# Mutating a minibinder against the repressor LexA

The target is the repressor LexA from Chlamydiia bacterium.

Target sequence: MHGLTQKQRTLLDFIKQCDAMPSYRTIQRKFAYASVSTVAGHIAALKKKGYLPLPKTEDGACSVPIIGVFAEGKPLELNVRSTSVVWTAKRRETLYALHVQSAQEHILEGDILVIATSTEPCDQMLCLVEIDGNAHLRRTALEGPYIRLVALSGEEQIVAKDDIIIRAHILEIIRRL

Starting binder sequence: QSIEEAYAEAYSGEEDYVYFQSFLIALPMYRLARRRGEEEGAAQVRAYMEALAPQFDPEFAARLRAEYERQ

Predicted complex (target, then binder):
Amino acid sequence: MHGLTQKQRTLLDFIKQCDAMPSYRTIQRKFAYASVSTVAGHIAALKKKGYLPLPKTEDGACSVPIIGVFAEGKPLELNVRSTSVVWTAKRRETLYALHVQSAQEHILEGDILVIATSTEPCDQMLCLVEIDGNAHLRRTALEGPYIRLVALSGEEQIVAKDDIIIRAHILEIIRRL
Amino acid sequence: QSIEEAYAEAYSGEEDYVYFQSFLIALPMYRLARRRGEEEGAAQVRAYMEALAPQFDPEFAARLRAEYERQ
Repeated sequence: MHGLTQKQRTLLDFIKQCDAMPSYRTIQRKFAYASVSTVAGHIAALKKKGYLPLPKTEDGACSVPIIGVFAEGKPLELNVRSTSVVWTAKRRETLYALHVQSAQEHILEGDILVIATSTEPCDQMLCLVEIDGNAHLRRTALEGPYIRLVALSGEEQIVAKDDIIIRAHILEIIRRL
Repeated sequence: QSIEEAYAEAYSGEEDYVYFQSFLIALPMYRLARRRGEEEGAAQVRAYMEALAPQFDPEFAARLRAEYERQ
């Protein structure tokens, strides 16, 4: 390895053996470094010299945190529990997930919504929106100073742009049997 | 230094990342709720972030708390 110290070469070889980038604390413990700052210095050197990040292969799955609970027409409930994740394909957008407590039509209690953070209206996808502090799933279309909302039931509603928060687009629904 | 850069220097494992990703999702929700004067919603999101910060070591947790305690 050109330009690397022996410690840096050993660290790079370890990282190559991992399925994912190990935490700096994992590295600190593995190699008995005095501090996480020492690890950060070695990682910074590897990045500066072009050895990290490792060459990306095909897009893989990523873990997405479940950060709360969705119930149609109620405030979005955020909670910290034993961290639960779902796996989905990697994406550029920031992803999170919600447990469904209640929803409309084919979306059932116990489903998991995988959500891409977005503030843009979209009439081709369900959006997670907030109106008067309550969460809803709607397709949305911009109409001048208004947004047209279409529920899964087919019910339509028009609201002023300032009366709605678009939080995300629904990418997928995961149902465990 | 941004909290993303600070995180990348101190942490890189999946275990820590889930908590950090959750914080990064919550912070803009909190800021928006405050800007709109939605006190009940802001308080809920703040409580969520306060529960996430202790998952990190004290130095980084203090850095995260500074992001939502400011202003």

All structures and binding effects described here are computed, not measured.

## 1. V18T

In the V18T variant, the binder's predicted hold on the target is weaker. In the starting design, Val18 of the binder's helix 2 rests against the target's Pro65 and Val85. With threonine, no reliable binding pose emerges. The two side chains are similar in shape, so the likely problem is the exchange of a methyl for a hydroxyl beside nonpolar partners. The starting design remains the template, meaning the best design so far, on which each mutation is made.

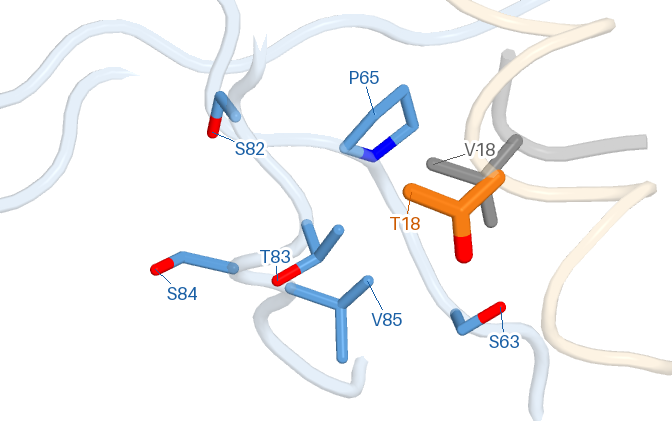
V18T near the target's Pro65 and Val85, with the old side chain in gray, the new one in orange and target residues in blue. These views use one predicted model apiece and draw its polar contacts as dashes; some don't hold up in repeat predictions, and the text doesn't count them.

## 2. I25V

The predicted binding outlook for I25V is strongly positive. Ile25, in helix 2, contacts the target's Ile67, Thr94 and Tyr96. Valine, one carbon smaller, keeps Thr94 and Tyr96 but lets go of Ile67. The binder shifts, bringing its Met29 against the target's Ile67 and Tyr96, and its Gln44 against the target's Leu78. Trimming this side chain may let the surrounding surfaces fit more closely. I25V enters the template.

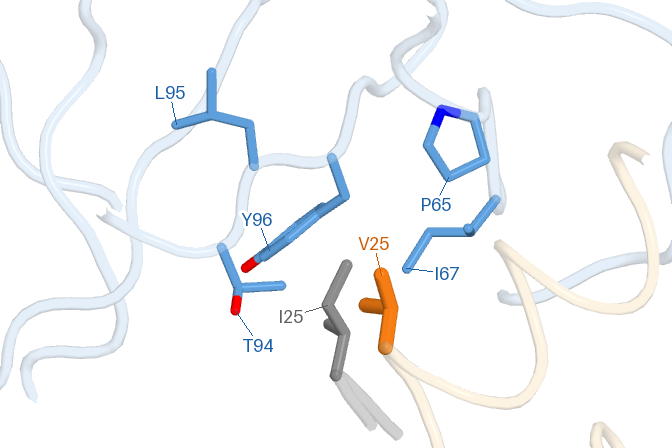
I25V beside the target's Ile67, Thr94 and Tyr96.

## 3. A51L

As a variant of the template, A51L is predicted to be a weaker binder. Ala51, in helix 3, only grazes the target's Val80, whereas leucine makes full contact. The pose changes, however, and the binder's Met29, Gln44 and Leu52 lose their packing against the target's Ile67, Leu78 and Val80, respectively. New contacts from binder Val18 to target Val85 and binder Arg36 to target Ile165 apparently do not compensate. Ala51 stays.

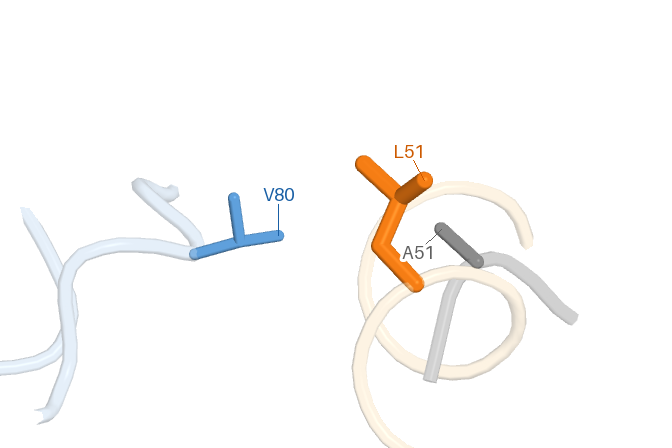
A51L next to the target's Val80.

## 4. Q21N

In the Q21N variant, the modelled bond with the target is far weaker than in the template. Gln21, in helix 2, lies against the target's Pro65, and the asparagine variant cannot be placed with confidence. Asparagine keeps the amide but is one methylene shorter, which suggests that reach matters here. Its lower helix propensity may also contribute. Gln21 is retained.

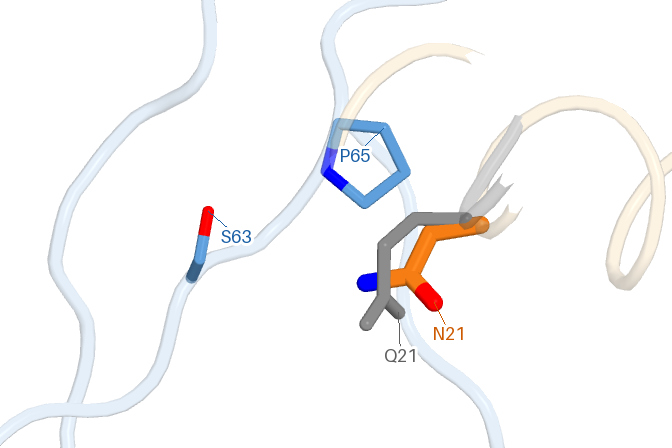
Q21N, laid onto the earlier design's pose, with the target's Ser63 and Pro65.

## 5. Y48V

With Y48V, the binder's predicted hold on the target is much weaker. Tyr48, in helix 3, spreads across the target's Ile67, Leu78, Asn79 and Val80. The valine variant yields no dependable pose. A small branched side chain probably cannot cover this broad, largely nonpolar patch as an aromatic ring does. The template keeps Tyr48.

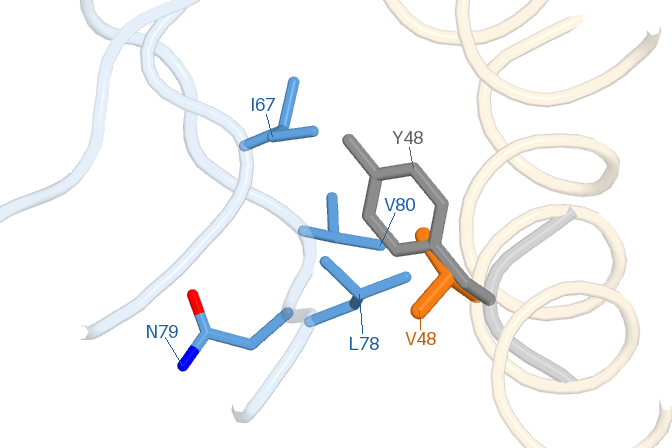
Y48V, laid onto the earlier design's pose, with the target's Ile67, Leu78, Asn79 and Val80.

## 6. S12Q

The computed binding outlook for S12Q is roughly neutral. Ser12 sits in a binder loop and just brushes the target's Arg25. After a shift in pose, glutamine makes an equally marginal contact with the target's Ala44. Neither polar side chain seems to contribute much, and the mutation is not carried forward.

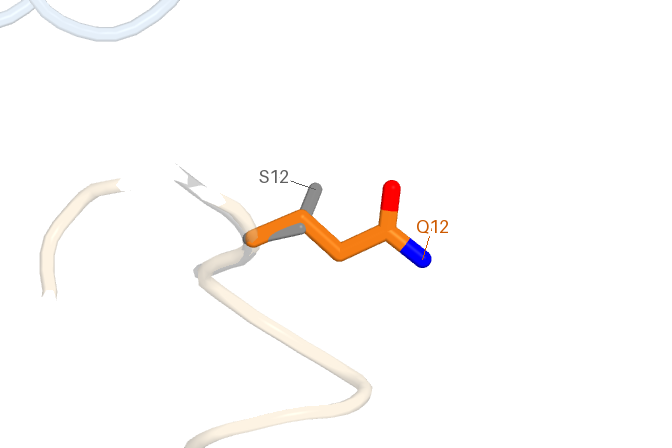
S12Q, with the old binder laid onto the new pose and no target residue close enough to draw.

## 7. A51F

As a variant of the template, A51F is predicted to be a far weaker binder. Alanine makes only glancing contact with the target's Val80, and phenylalanine leaves the binder without a trustworthy pose. Together with A51L, this suggests that the position has little room, with the penalty growing as the side chain does. Ala51 stays again.

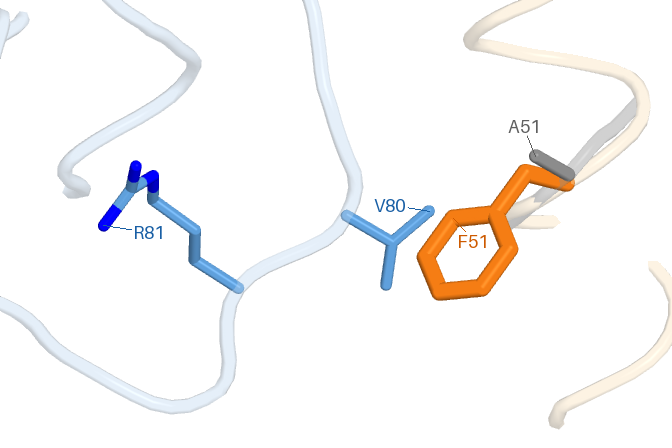
A51F, laid onto the earlier design's pose, beside the target's Val80 and Arg81.

## 8. G41F

In the G41F variant, the predicted bond with the target is stronger than in the template. Gly41, in helix 3, has no lasting contact with the target. Phenylalanine reaches the target's Arg167, and elsewhere binder Glu14 meets target Ser23. An aromatic ring can lie against arginine's flat, positively charged group, and replacing glycine generally steadies a helix. Either effect could explain the gain. G41F joins I25V in the template.

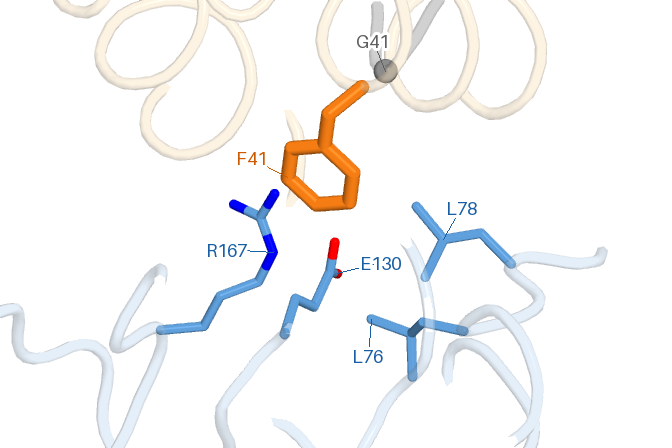
G41F among the target's Leu76, Leu78, Glu130 and Arg167.

## 9. P54D

In the P54D variant, the binder's computed hold on the target is stronger. Neither proline nor aspartate makes steady contact from this helix 3 position, and the changes appear on helix 2. There, Glu15, Val18 and Tyr19 gain contacts with the target's Ser82, Thr83 and Arg81, respectively. Binder Glu14 leaves target Ser23, binder Val18 leaves target Pro65, and binder Gln21 loses a hydrogen bond to target Ser63.

The benefit is presumably indirect. Proline lacks the backbone NH used in helical hydrogen bonding, so replacing it may let the helices settle differently. P54D is carried forward.

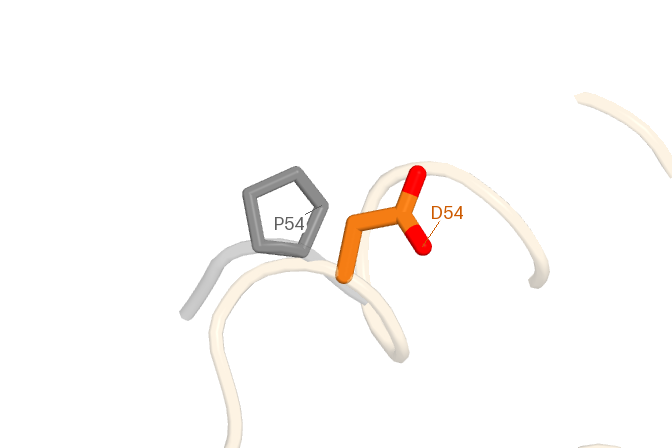
P54D, with the old binder laid onto the new pose and no target residue close enough to draw.

## 10. F41M

The predicted binding outlook for F41M is strongly negative. Where Phe41 lies against the target's Arg167, methionine only skims that residue and the target's Leu76 and Glu130. The binder moves, its Gln21 gaining contact with target Pro65 and its Gln44 gaining packing and a backbone hydrogen bond with target Leu78. The drop despite these gains suggests that a flexible nonpolar chain cannot replace the flat ring. Phe41 remains.

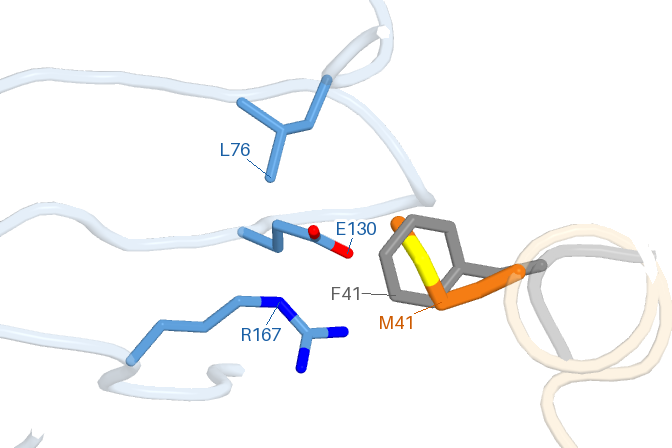
F41M, with the old binder laid onto the new pose, near the target's Leu76, Glu130 and Arg167.

## 11. E15D

As a variant of the template, E15D is expected to bind about equally well. Both glutamate and aspartate touch the target's Ser82 from helix 2, although binder Val25 loses contact with target Thr94. The position appears to accept either length of acidic side chain. The template keeps Glu15.

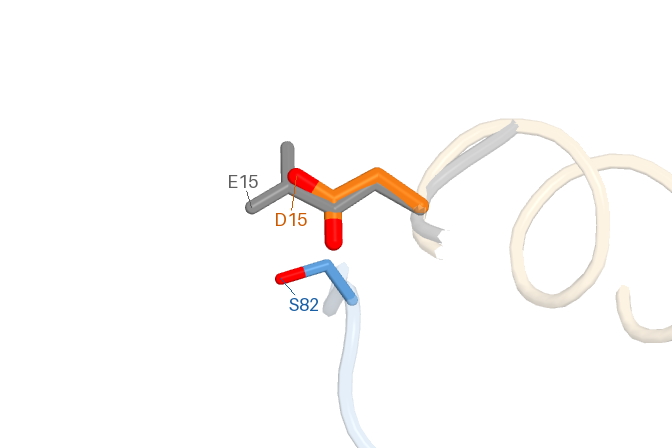
E15D, with the old binder laid onto the new pose, beside the target's Ser82.

## 12. L24V

In the L24V variant, the modelled bond with the target is much weaker than in the template. Neither residue at this helix 2 position touches the target consistently. Nearby, the binder's Glu15 and Val18 lose target Ser82, and its Tyr19 loses target Arg81. Instead, Val18 meets target Val85, Tyr19 meets target Thr83, and binder Gln21 hydrogen-bonds to the backbone of target Ser63.

These exchanges do not clearly explain so large a loss. Valine may disturb the binder's own fold, since it is smaller than leucine and less suited to helices. Leu24 is retained.

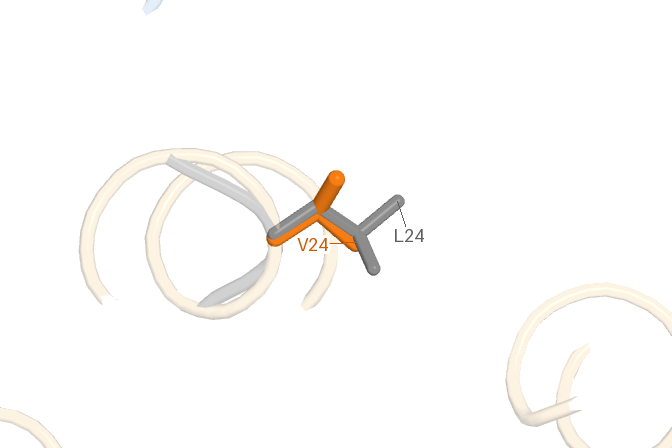
L24V, with the old binder laid onto the new pose and no target residue close enough to draw.

## 13. A51P

With A51P, the binder's predicted hold on the target is weaker. Proline engages the target's Val80 more fully than alanine does, and binder Met29 gains target Ile67, but binder Gln55 loses Val80. As with leucine, closer contact here comes with a neighbor's loss of the same partner. Proline may also distort helix 3. The template is unchanged.

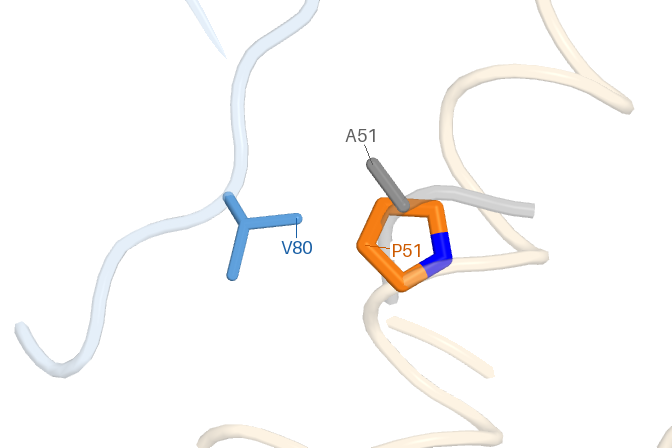
A51P next to the target's Val80.

## 14. V25L

The computed binding outlook for V25L is strongly negative. Leucine keeps valine's contacts with the target's Thr94 and Tyr96 and adds the target's Pro65, so contacts alone do not explain the result. Since isoleucine also fares much worse than valine, a reasonable inference is that larger side chains crowd this site. Val25 stays.

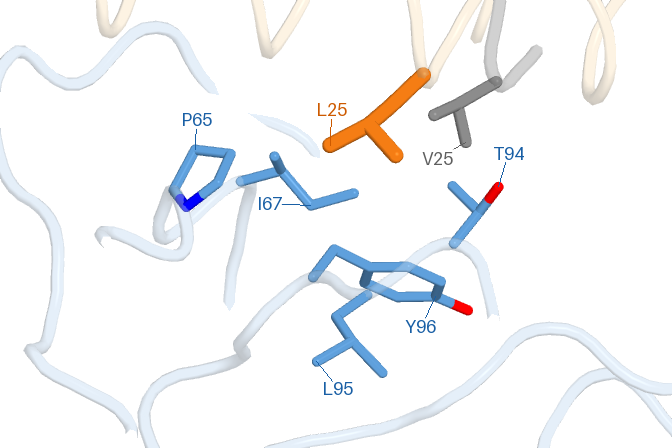
V25L among the target's Pro65, Ile67, Thr94 and Tyr96.

## 15. V18E

As a variant of the template, V18E is predicted to be a far weaker binder. Val18 now sits against the target's Ser82 and Thr83. Glutamate contacts the target's Ser84 instead, while binder Val25 gains target Pro65. Partly burying a charge without a countercharge is costly, and together with V18T this points to a preference for a nonpolar side chain. Val18 is kept.

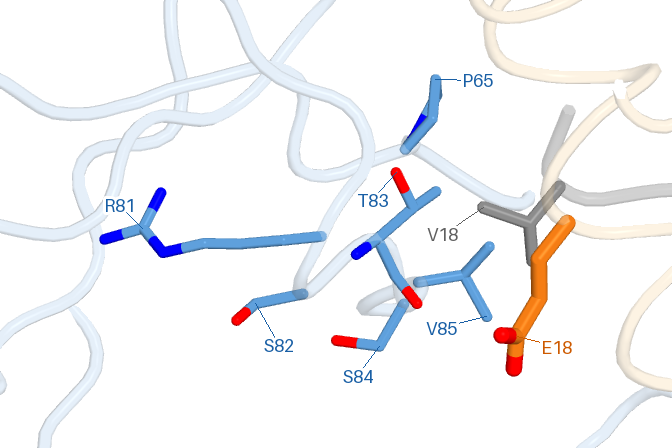
V18E near the target's Pro65, Ser82, Thr83 and Ser84.

## 16. F41E

In the F41E variant, the predicted bond with the target is far weaker than in the template. Glutamate replaces the ring's contact with a salt bridge to the target's Arg167, but it also lies close to the target's negatively charged Glu130. The pose shifts, and binder Glu38 loses its own salt bridge to Arg167. The binder's Val25 and Tyr48 lose target Thr94 and Ile67, respectively, while its Gln21 and Arg36 gain target Pro65 and Ile165.

The mutation seems merely to trade one salt bridge for another, while adding repulsion and giving up the ring. Phe41 remains.

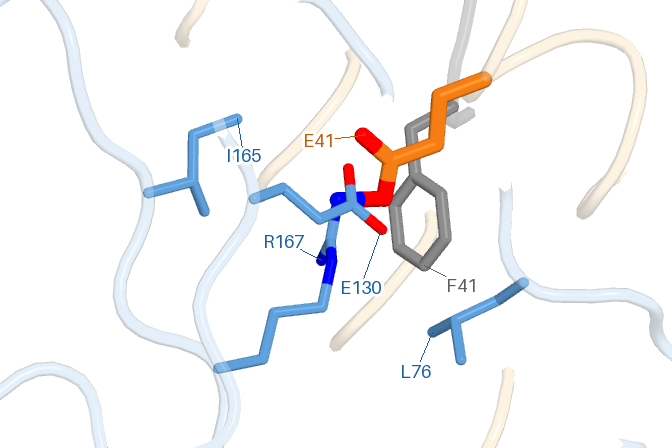
F41E with the target's Leu76, Glu130, Ile165 and Arg167.

## 17. E38D

In the E38D variant, the binder's computed hold on the target is weaker. Glu38, in a binder loop, forms a salt bridge with the target's Arg167 and leans on the target's Ile165. Aspartate keeps the salt bridge but loses Ile165. The binder's Val25, Met29 and Arg36 gain contacts with target Pro65, Ile67 and Thr119, respectively, without making up the difference. Glutamate's extra methylene probably lets it pair charges and pack at once. Glu38 stays.

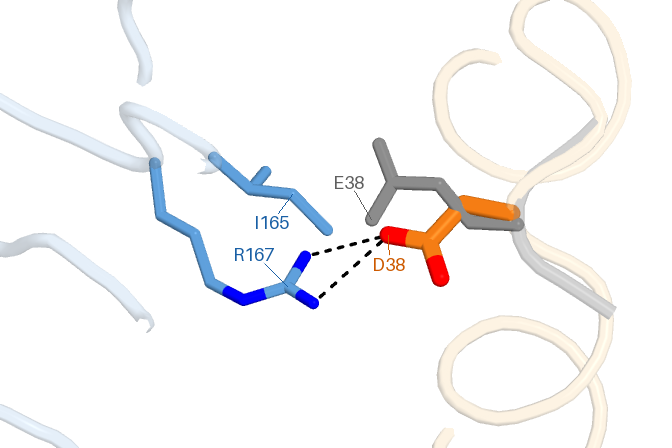
E38D, with the old binder laid onto the new pose, beside the target's Ile165 and Arg167.

## What the target wants from a binder

The best design carries I25V, G41F and P54D. It is predicted to bind far better than the starting design, and its interface is modelled with confidence.

Final binder sequence: QSIEEAYAEAYSGEEDYVYFQSFLVALPMYRLARRRGEEEFAAQVRAYMEALADQFDPEFAARLRAEYERQ

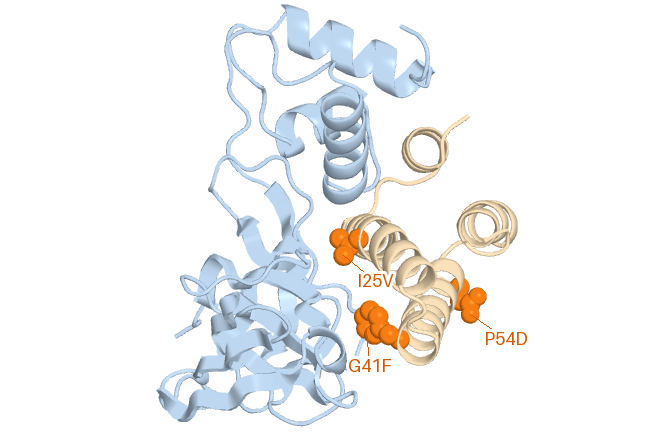
The whole final complex, with the target in pale blue, the binder in pale orange and the side chains changed by I25V, G41F and P54D as orange spheres.

On helix 2, the predictions favor compact nonpolar side chains at positions 18 and 25. Val18 meets the target's Ser82 and Thr83, and Val25 meets its Thr94 and Tyr96. Binder Met29 also contacts Tyr96, while binder Tyr19 covers the target loop from Val80 to Ser82.

On helix 3, they favor aromatic rings: Phe41 against the target's Arg167, and Tyr48 across its Ile67, Leu78, Asn79 and Val80. Binder Gln44 hydrogen-bonds to the backbone of target Leu76, and binder Leu52 and Gln55 touch target Val80. Loop position 38 does better with an acid long enough to reach both Arg167 and Ile165 of the target.

Binder residues without steady contact in the final complex matter too. The predictions prefer glutamine to asparagine at 21, leucine to valine at 24, and aspartate to proline at 54, while the mutations tried at 12 and 15 make little difference. They argue against polar or charged groups at 18, side chains larger than valine at 25, bulk or proline in place of Ala51, and loss of the ring at 41 or 48, including an acid at 41 beside the target's Glu130.